# Editing a minibinder against LutR

The target was the HTH-type transcriptional regulator LutR from Actinomycetes: MAQQPDVAKRANLSNDLARAIVRLVNDRGLQPGDPLDSMKVLAARFEVAVPTMREAMRRLEGLGVLEFRHGSGVYVGANSGRRVLANPLSPRPDSDQLVELLEARRQIEPQLAMLAAQVREPVAMTWMEEALERSRRLVAERDEALWLSNLDFHRAVAAAGGNGVLAEVLDSIVLVHGEEQKEILRLHGDAVDDYAEHARIGAAVRDGDPELAREAAYTHLDHVVEVIRARIG

The starting design was an 83-residue minibinder: MTTKEVFDIYYDVVYENYGAKAAKRAKYRYREDGFSRPLYYFLRGIYKLYKESKDEEEFKKKLLPFLDENPEFFLDDDDDDDR

Modelled complex:
Amino acid sequence: MAQQPDVAKRANLSNDLARAIVRLVNDRGLQPGDPLDSMKVLAARFEVAVPTMREAMRRLEGLGVLEFRHGSGVYVGANSGRRVLANPLSPRPDSDQLVELLEARRQIEPQLAMLAAQVREPVAMTWMEEALERSRRLVAERDEALWLSNLDFHRAVAAAGGNGVLAEVLDSIVLVHGEEQKEILRLHGDAVDDYAEHARIGAAVRDGDPELAREAAYTHLDHVVEVIRARIG
Amino acid sequence: MTTKEVFDIYYDVVYENYGAKAAKRAKYRYREDGFSRPLYYFLRGIYKLYKESKDEEEFKKKLLPFLDENPEFFLDDDDDDDR
Repeated sequence: MAQQPDVAKRANLSNDLARAIVRLVNDRGLQPGDPLDSMKVLAARFEVAVPTMREAMRRLEGLGVLEFRHGSGVYVGANSGRRVLANPLSPRPDSDQLVELLEARRQIEPQLAMLAAQVREPVAMTWMEEALERSRRLVAERDEALWLSNLDFHRAVAAAGGNGVLAEVLDSIVLVHGEEQKEILRLHGDAVDDYAEHARIGAAVRDGDPELAREAAYTHLDHVVEVIRARIG
Repeated sequence: MTTKEVFDIYYDVVYENYGAKAAKRAKYRYREDGFSRPLYYFLRGIYKLYKESKDEEEFKKKLLPFLDENPEFFLDDDDDDDR
């Protein structure tokens, strides 16, 4: 079956593929650390192009369900049996779920931004700046890929705090709920203003101002909640 | 040394020991494939080697064995799935 080009169909295929991979892991009784077939073999098995399979597997890697290791292998990750924070099999987002996701992020991300400004882990700071620059370009170009660079920004901020467990918490929210994050950006509709808010967070983190970083992140998410509620309501 | 300068050395070491295609992949991996947690920890490992080294010569000495142990981040042949 040919891959559907529109965004909704590509998202459904990616979710279906992630679900099928998880089922394969479970059906084979694989445990964390066990090897899985190569990406090429899996792409052939599921009759998808290798780039399509990579996208699905990258989502599972972000959740810790899969792990890519030295020597070109794919392995079952430590989180393969976890179901606490994420549901990669979620159907289409509904309006209440969008607001709940934003409210969760509003409770978590300000503290992550504060920690990022305190620690400024150097590798994650480079990542943050590149994601922010990419978002700037994509806004100017009105490119549909903007939601991905926005997610990378938030993930980089979380990583900049230097606490891998907290970064994984954020990953579980934004990567598993990627369709919801994309819909939030679409409903928001003001990419220029949204970028300006991200830039303020980035600047506070860059300047090492933890209170300003926390406040900027909270204000941003509070504003997004307000906008989304107005659009839904 | 800035984080950019540290990674420029990484790219140069890859170029010198693995060739131009590998160096290009090392430099643009984030842009091409997006972020992954293994890539993040690999890059942190490189930065840690820099921080533990007294000068650039010592850093390069430590870096090469580290790259030999982690070729999937810059070698074409280690990623059957990218072809």

The site centred on a helical face of LutR, where P122, V123, W127 and A159 offered nonpolar surface among charged residues such as E121, E130, D152 and R155. Binder F7, Y30, F35, Y40, L43 and Y47 lay against this face, while binder P71 and E72 reached a separate target loop around H70.

Every structure and binding effect described here came from a computational prediction, and none was measured. Each trial edited the parent sequence, meaning the best design up to that point. Edited positions always belong to the binder.

## The tail and the H70 loop

Trial 1 made E72D, shortening a loop glutamate that rested on target R69 and H70. Binding was predicted to be about the same, and the parent sequence stayed. The aspartate no longer reached R69 but kept H70 and hydrogen-bonded to its backbone, perhaps an even exchange.

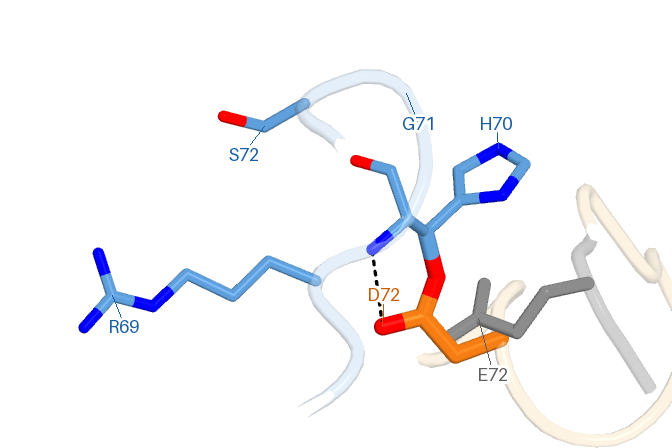
E72D beside target R69 and H70, with the old side chain gray, the new one orange and target residues blue. Here and below, any dashes link polar atoms that lie close in one sampled model; the description keeps to bonds found in a majority of the models.

Trial 2 tried D81Y in helix 5, where the aspartate had no lasting contact with LutR. The variant was expected to be neither stronger nor weaker as a binder and was not kept. The tyrosine found no partner either. The binder shifted, bringing its R29 against target H70 and loosening its Y40 from target E121.

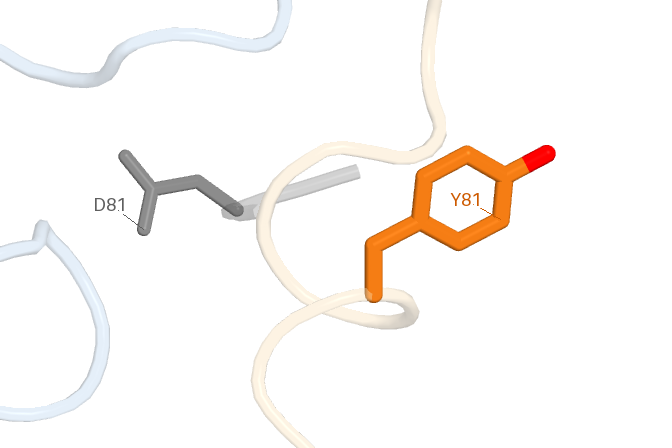
D81Y, with the old binder laid onto the new pose and no target residue close enough to draw.

## Helices 1 and 2 and the loop at position 73

Trial 3 combined Y30F/R31Q in helix 2. Y30 had lain against target W127 and E130, and R31 had grazed target R134. This design was predicted to bind better and became the parent sequence. In a shifted pose, both new residues kept the same partners, while binder E72 left target R69. Losing a hydroxyl may have suited the surface of W127, and losing a positive charge may have eased the approach to R134, but the trial could not separate these effects.

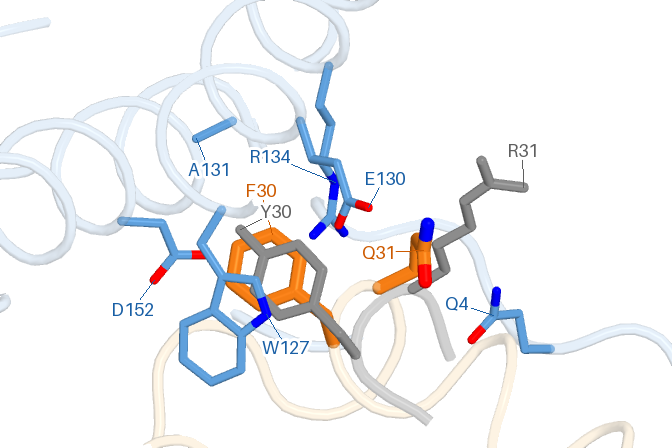
Y30F/R31Q near target W127, E130 and R134.

In trial 4, K4R replaced a helix 1 lysine that only brushed target T126. The result was expected to be a stronger binder, and R4 was carried forward. The arginine made no persistent contact, so the contacts did not explain the gain.

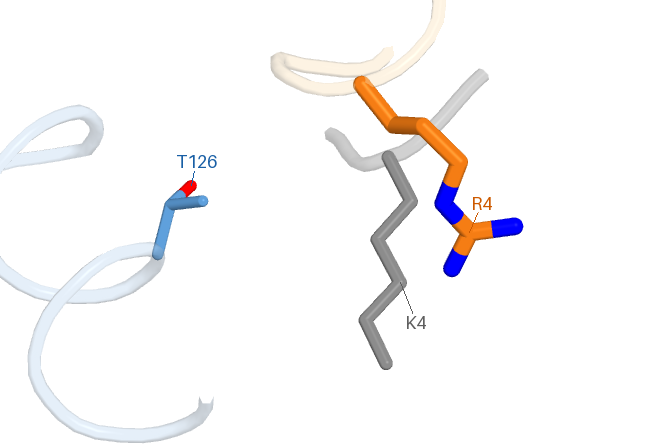
K4R near target T126.

Trial 5 introduced F73L at a loop position with no regular partner on the target. It was predicted to bind worse and was dropped. Leucine also stayed clear of LutR, but the pose moved, so the phenylalanine may have helped shape the binder itself.

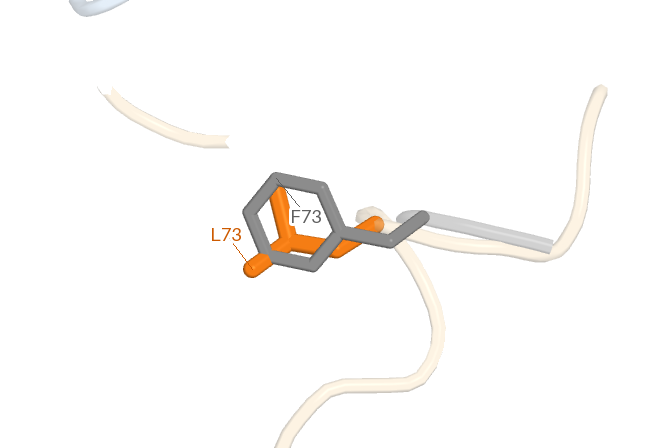
F73L, with the old binder laid onto the new pose and no target residue within drawing range.

Trial 6 paired F30T/F73Y. In the parent sequence, F30 covered target W127, E130, A131 and D152, while F73 sat away from the interface. A weaker binder was expected, and neither edit was kept. T30 only skimmed W127 and E130, and Y73 made no stable contact. As the binder moved, its E32 gained a salt bridge to target R137, but its Y40 came off target W127. Threonine was probably too small to replace the ring, although the edit at 73 could also have contributed.

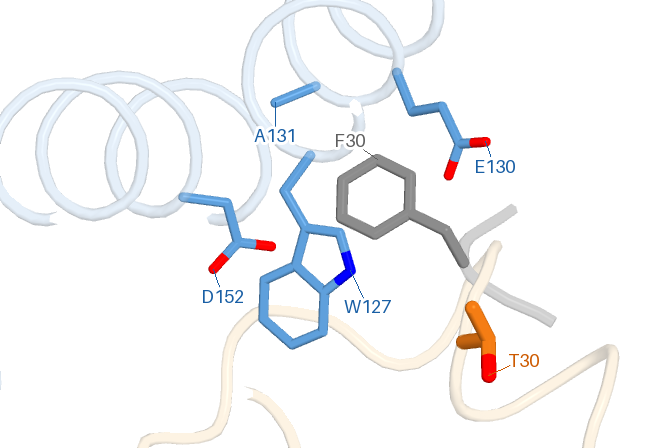
F30T near target W127, E130, A131 and D152.

## The W127 face and its edges

Trial 7 changed two aromatics with F35Y/Y40Q. F35, in the loop before helix 3, nestled among target W127, D152, R155, A156 and A159. Y40, in helix 3, hydrogen-bonded to target E121 and lay across V123, A124, W127 and A159. The pair was predicted to bind far worse and was discarded. The complex could not be modelled reliably, leaving no new contacts to interpret. An added hydroxyl in a snug site or the loss of a broad ring could each have been responsible.

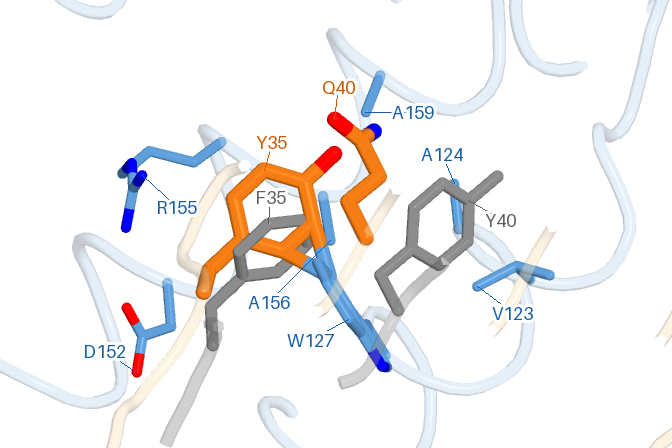
F35Y/Y40Q with target V123, A124, W127, D152, R155, A156 and A159.

Trial 8 made R44W/D78Q. R44, in helix 3, leaned on target V123 and formed a salt bridge with E121, whereas D78 in the tail had no settled partner. The variant was expected to be a weaker binder, so the parent sequence stood. W44 hydrogen-bonded to E121 but gave up the charge pair and V123. Q78 grazed target G71, and binder Y40 lost target W127. A flexible cation plausibly suited this acidic edge better than a rigid indole, though R44W was not tested alone.

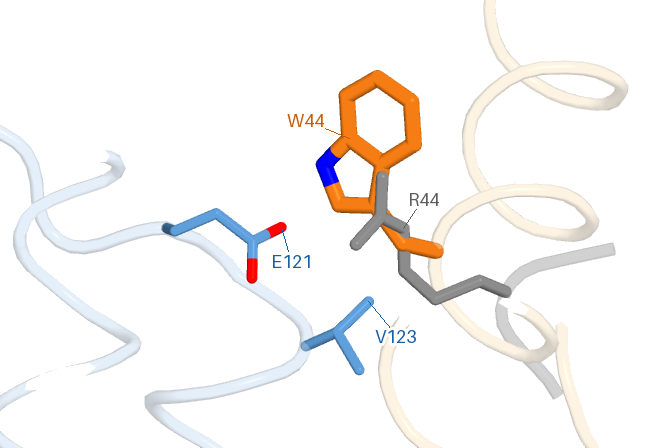
R44W beside target E121 and V123.

Trial 9 brought together R29V in helix 2 and E69D in helix 4, neither original residue being in sustained contact with LutR. Worse binding was predicted, and both were set aside. The pose shifted, with V29 still unengaged and D69 just reaching target H70. Valine and aspartate favor helices less than the residues they replaced, so the cost may have arisen within the binder.

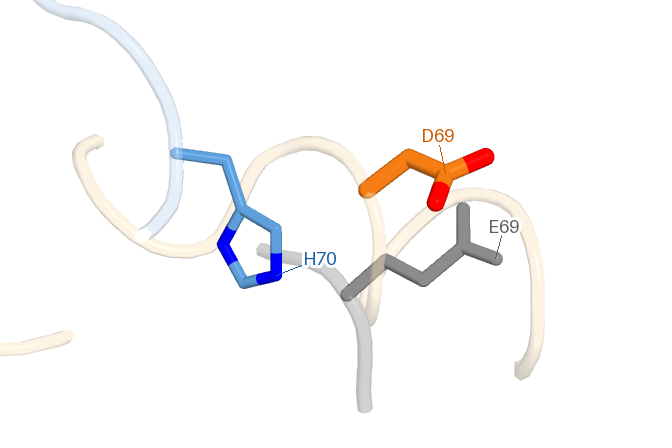
E69D near target H70.

## The P122 patch, helix 4 and the loops

Trial 10 tested T3V/Q31K. T3, in helix 1, touched target P122, and Q31 made a backbone hydrogen bond with target R134. The design was expected to be a stronger binder and took over as the parent sequence. V3 spread across target P122, V123 and T126, while K31 kept the hydrogen bond and added a salt bridge to target E130. In the new pose, binder R4 met target T126 and binder E32 paired with target R137, although binder R29 approached the like-charged target R58. Both the added nonpolar packing and the new charge pairs could have helped.

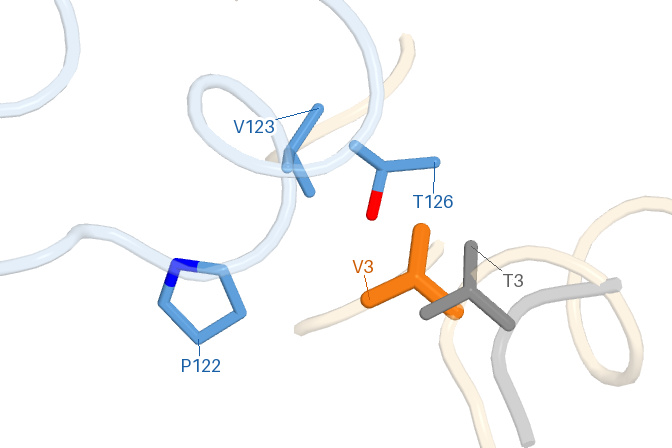
T3V against target P122, V123 and T126.

Trial 11 made F66Y in helix 4, at a position that did not engage LutR. Predicted binding was essentially unchanged, and the edit was not adopted. Y66 also stayed off the target. Elsewhere, binder P71 left target H70, and binder R37 drew near the like-charged target R155.

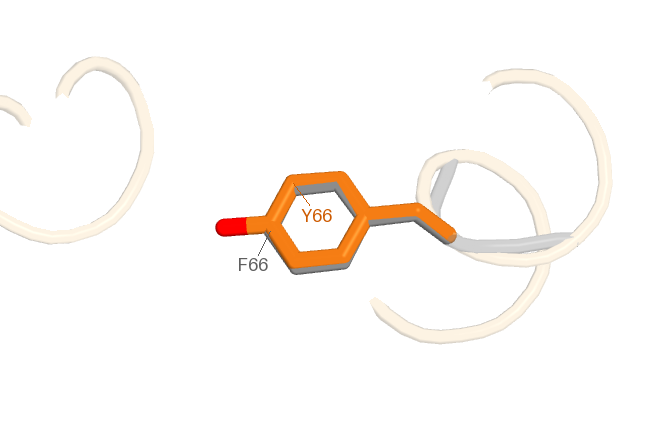
F66Y, with the old binder laid onto the new pose and no target residue near enough to show.

Trial 12 made the single edit F35K. The ring had fitted among target W127, D152, R155, A156 and A159, with backbone hydrogen bonds to D152 and R155. This variant was expected to be a far weaker binder and was rejected. Lysine kept W127 and the hydrogen bond to R155, and even formed a salt bridge with D152, but it lost the packing against the rest. The pose shifted, pulling binder F30 off target W127 and binder K31 off target R134. A charge pair apparently could not replace a ring that filled this largely nonpolar hollow.

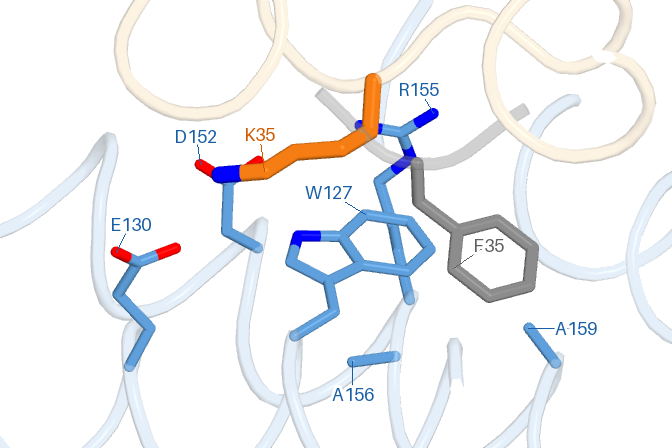
F35K among target W127, D152, R155, A156 and A159.

Trial 13 combined V3I/L75N. V3 sat on target P122, V123 and T126, and the loop residue L75 rested on target H70. The design was predicted to bind far worse and went no further. I3 retained only P122, and N75 lost its hold. The binder moved, and its R4, E32 and P71 parted from target T126, R137 and H70, respectively. Isoleucine may have been too bulky for the patch, or the polar asparagine may have released the loop.

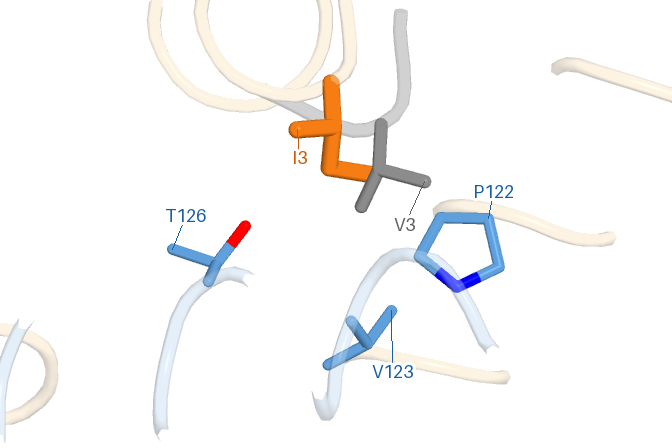
V3I near target P122, V123 and T126.

Trial 14 joined D33G, in the loop after helix 2, with F66Y. Neither position had a consistent target contact in the parent sequence. The combination was predicted to bind better and became the new parent sequence. Neither new residue engaged LutR. Because F66Y alone had made no clear difference on the same background, D33G was the likelier cause. Glycine may have eased the turn leading to binder F35.

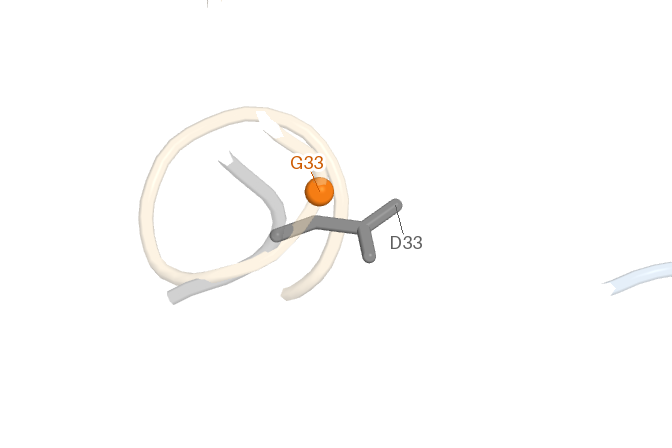
D33G, with no target residue close enough to draw.

## The tail and the helix 2 contact with W127

Trial 15 made L75Y/D77E in the tail, where L75 now just reached target R58 and D77 brushed target G71. It was predicted to bind about as well as the parent sequence, which was retained. The pose moved and both light contacts disappeared, suggesting that they had contributed little.

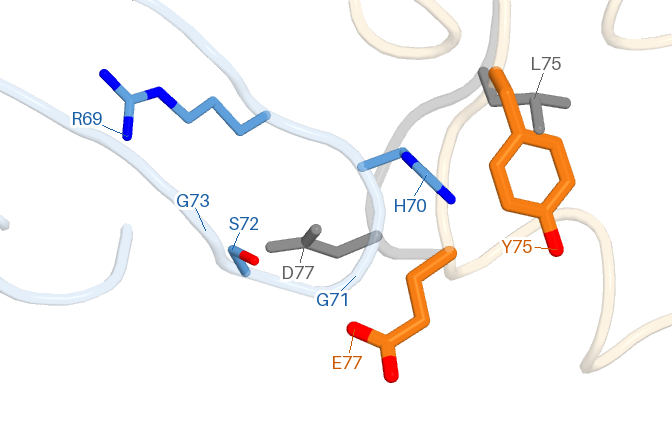
L75Y/D77E near target R69, H70, G71, S72 and G73.

Trial 16 tried L75M/D76S, replacing the same leucine and a loop aspartate that formed a salt bridge with target R54. Again no real change in binding was expected, and the edits were left out. In a shifted pose, M75 had no steady partner and S76 only grazed target G73. The salt bridge therefore seemed dispensable.

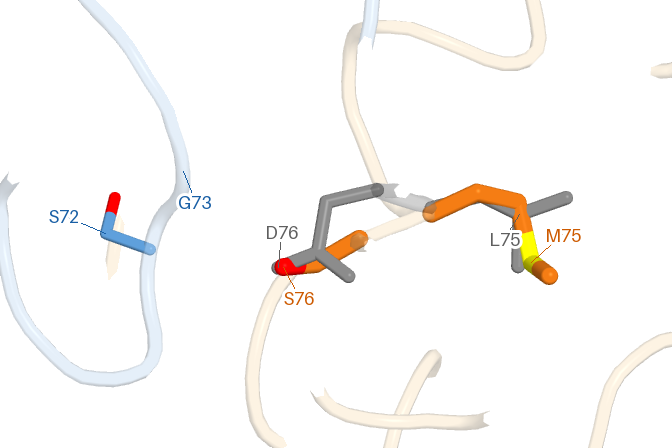
L75M/D76S near target S72 and G73, with the old binder laid onto the new pose.

Trial 17 restored the starting tyrosine with F30Y, where the phenylalanine lay on target T126, W127 and E130. The variant was predicted to bind worse, so F30 stayed. Y30 kept W127 and E130 but lost T126 as the pose shifted. This isolated edit suggested that the hydroxyl hindered seating of the ring, and that Y30F had contributed in trial 3.

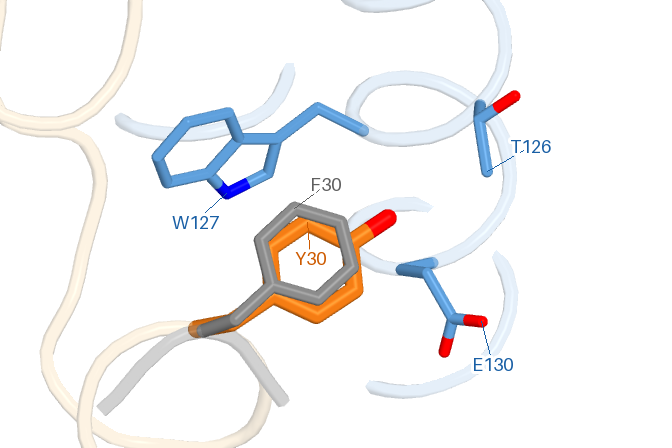
F30Y beside target T126, W127 and E130.

## What LutR wanted from a binder

The best design came from trial 14 and differed from the start by T3V/K4R/Y30F/R31K/D33G/F66Y: MTVREVFDIYYDVVYENYGAKAAKRAKYRFKEGGFSRPLYYFLRGIYKLYKESKDEEEFKKKLLPYLDENPEFFLDDDDDDDR

It was predicted to bind far better than the starting design, with a confidently modelled interface.

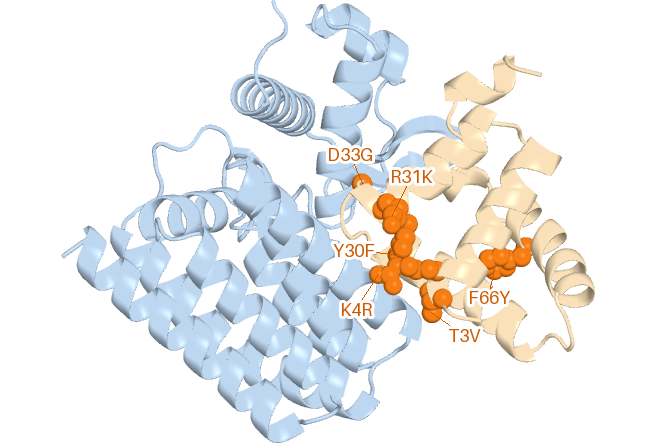
The whole final complex, with the target pale blue, the binder pale orange and side chains that differ from the start as orange spheres.

The predictions favored a nonpolar core built around target W127, with phenylalanine at binder positions 30 and 35. Binder Y40 supplied both a ring and a hydrogen bond to target E121, although it was never edited alone. Binder V3 covered the P122 and V123 patch, alongside the untested F7 and Y47.

Around that core, the favored design matched charges: binder R4 and K31 with target E130, binder E32 with target R137, and binder R37 with target D171. Binder R44 lay beside target E121, and glycine appeared to suit position 33.

The predictions argued most clearly against a lysine at 35, even with a salt bridge available, and against tyrosine at 30 or leucine at 73. Evidence against F35Y, Y40Q, F30T, R44W, V3I and L75N came only from paired edits. The acidic tail tolerated several changes, but offered no predicted gain in binding.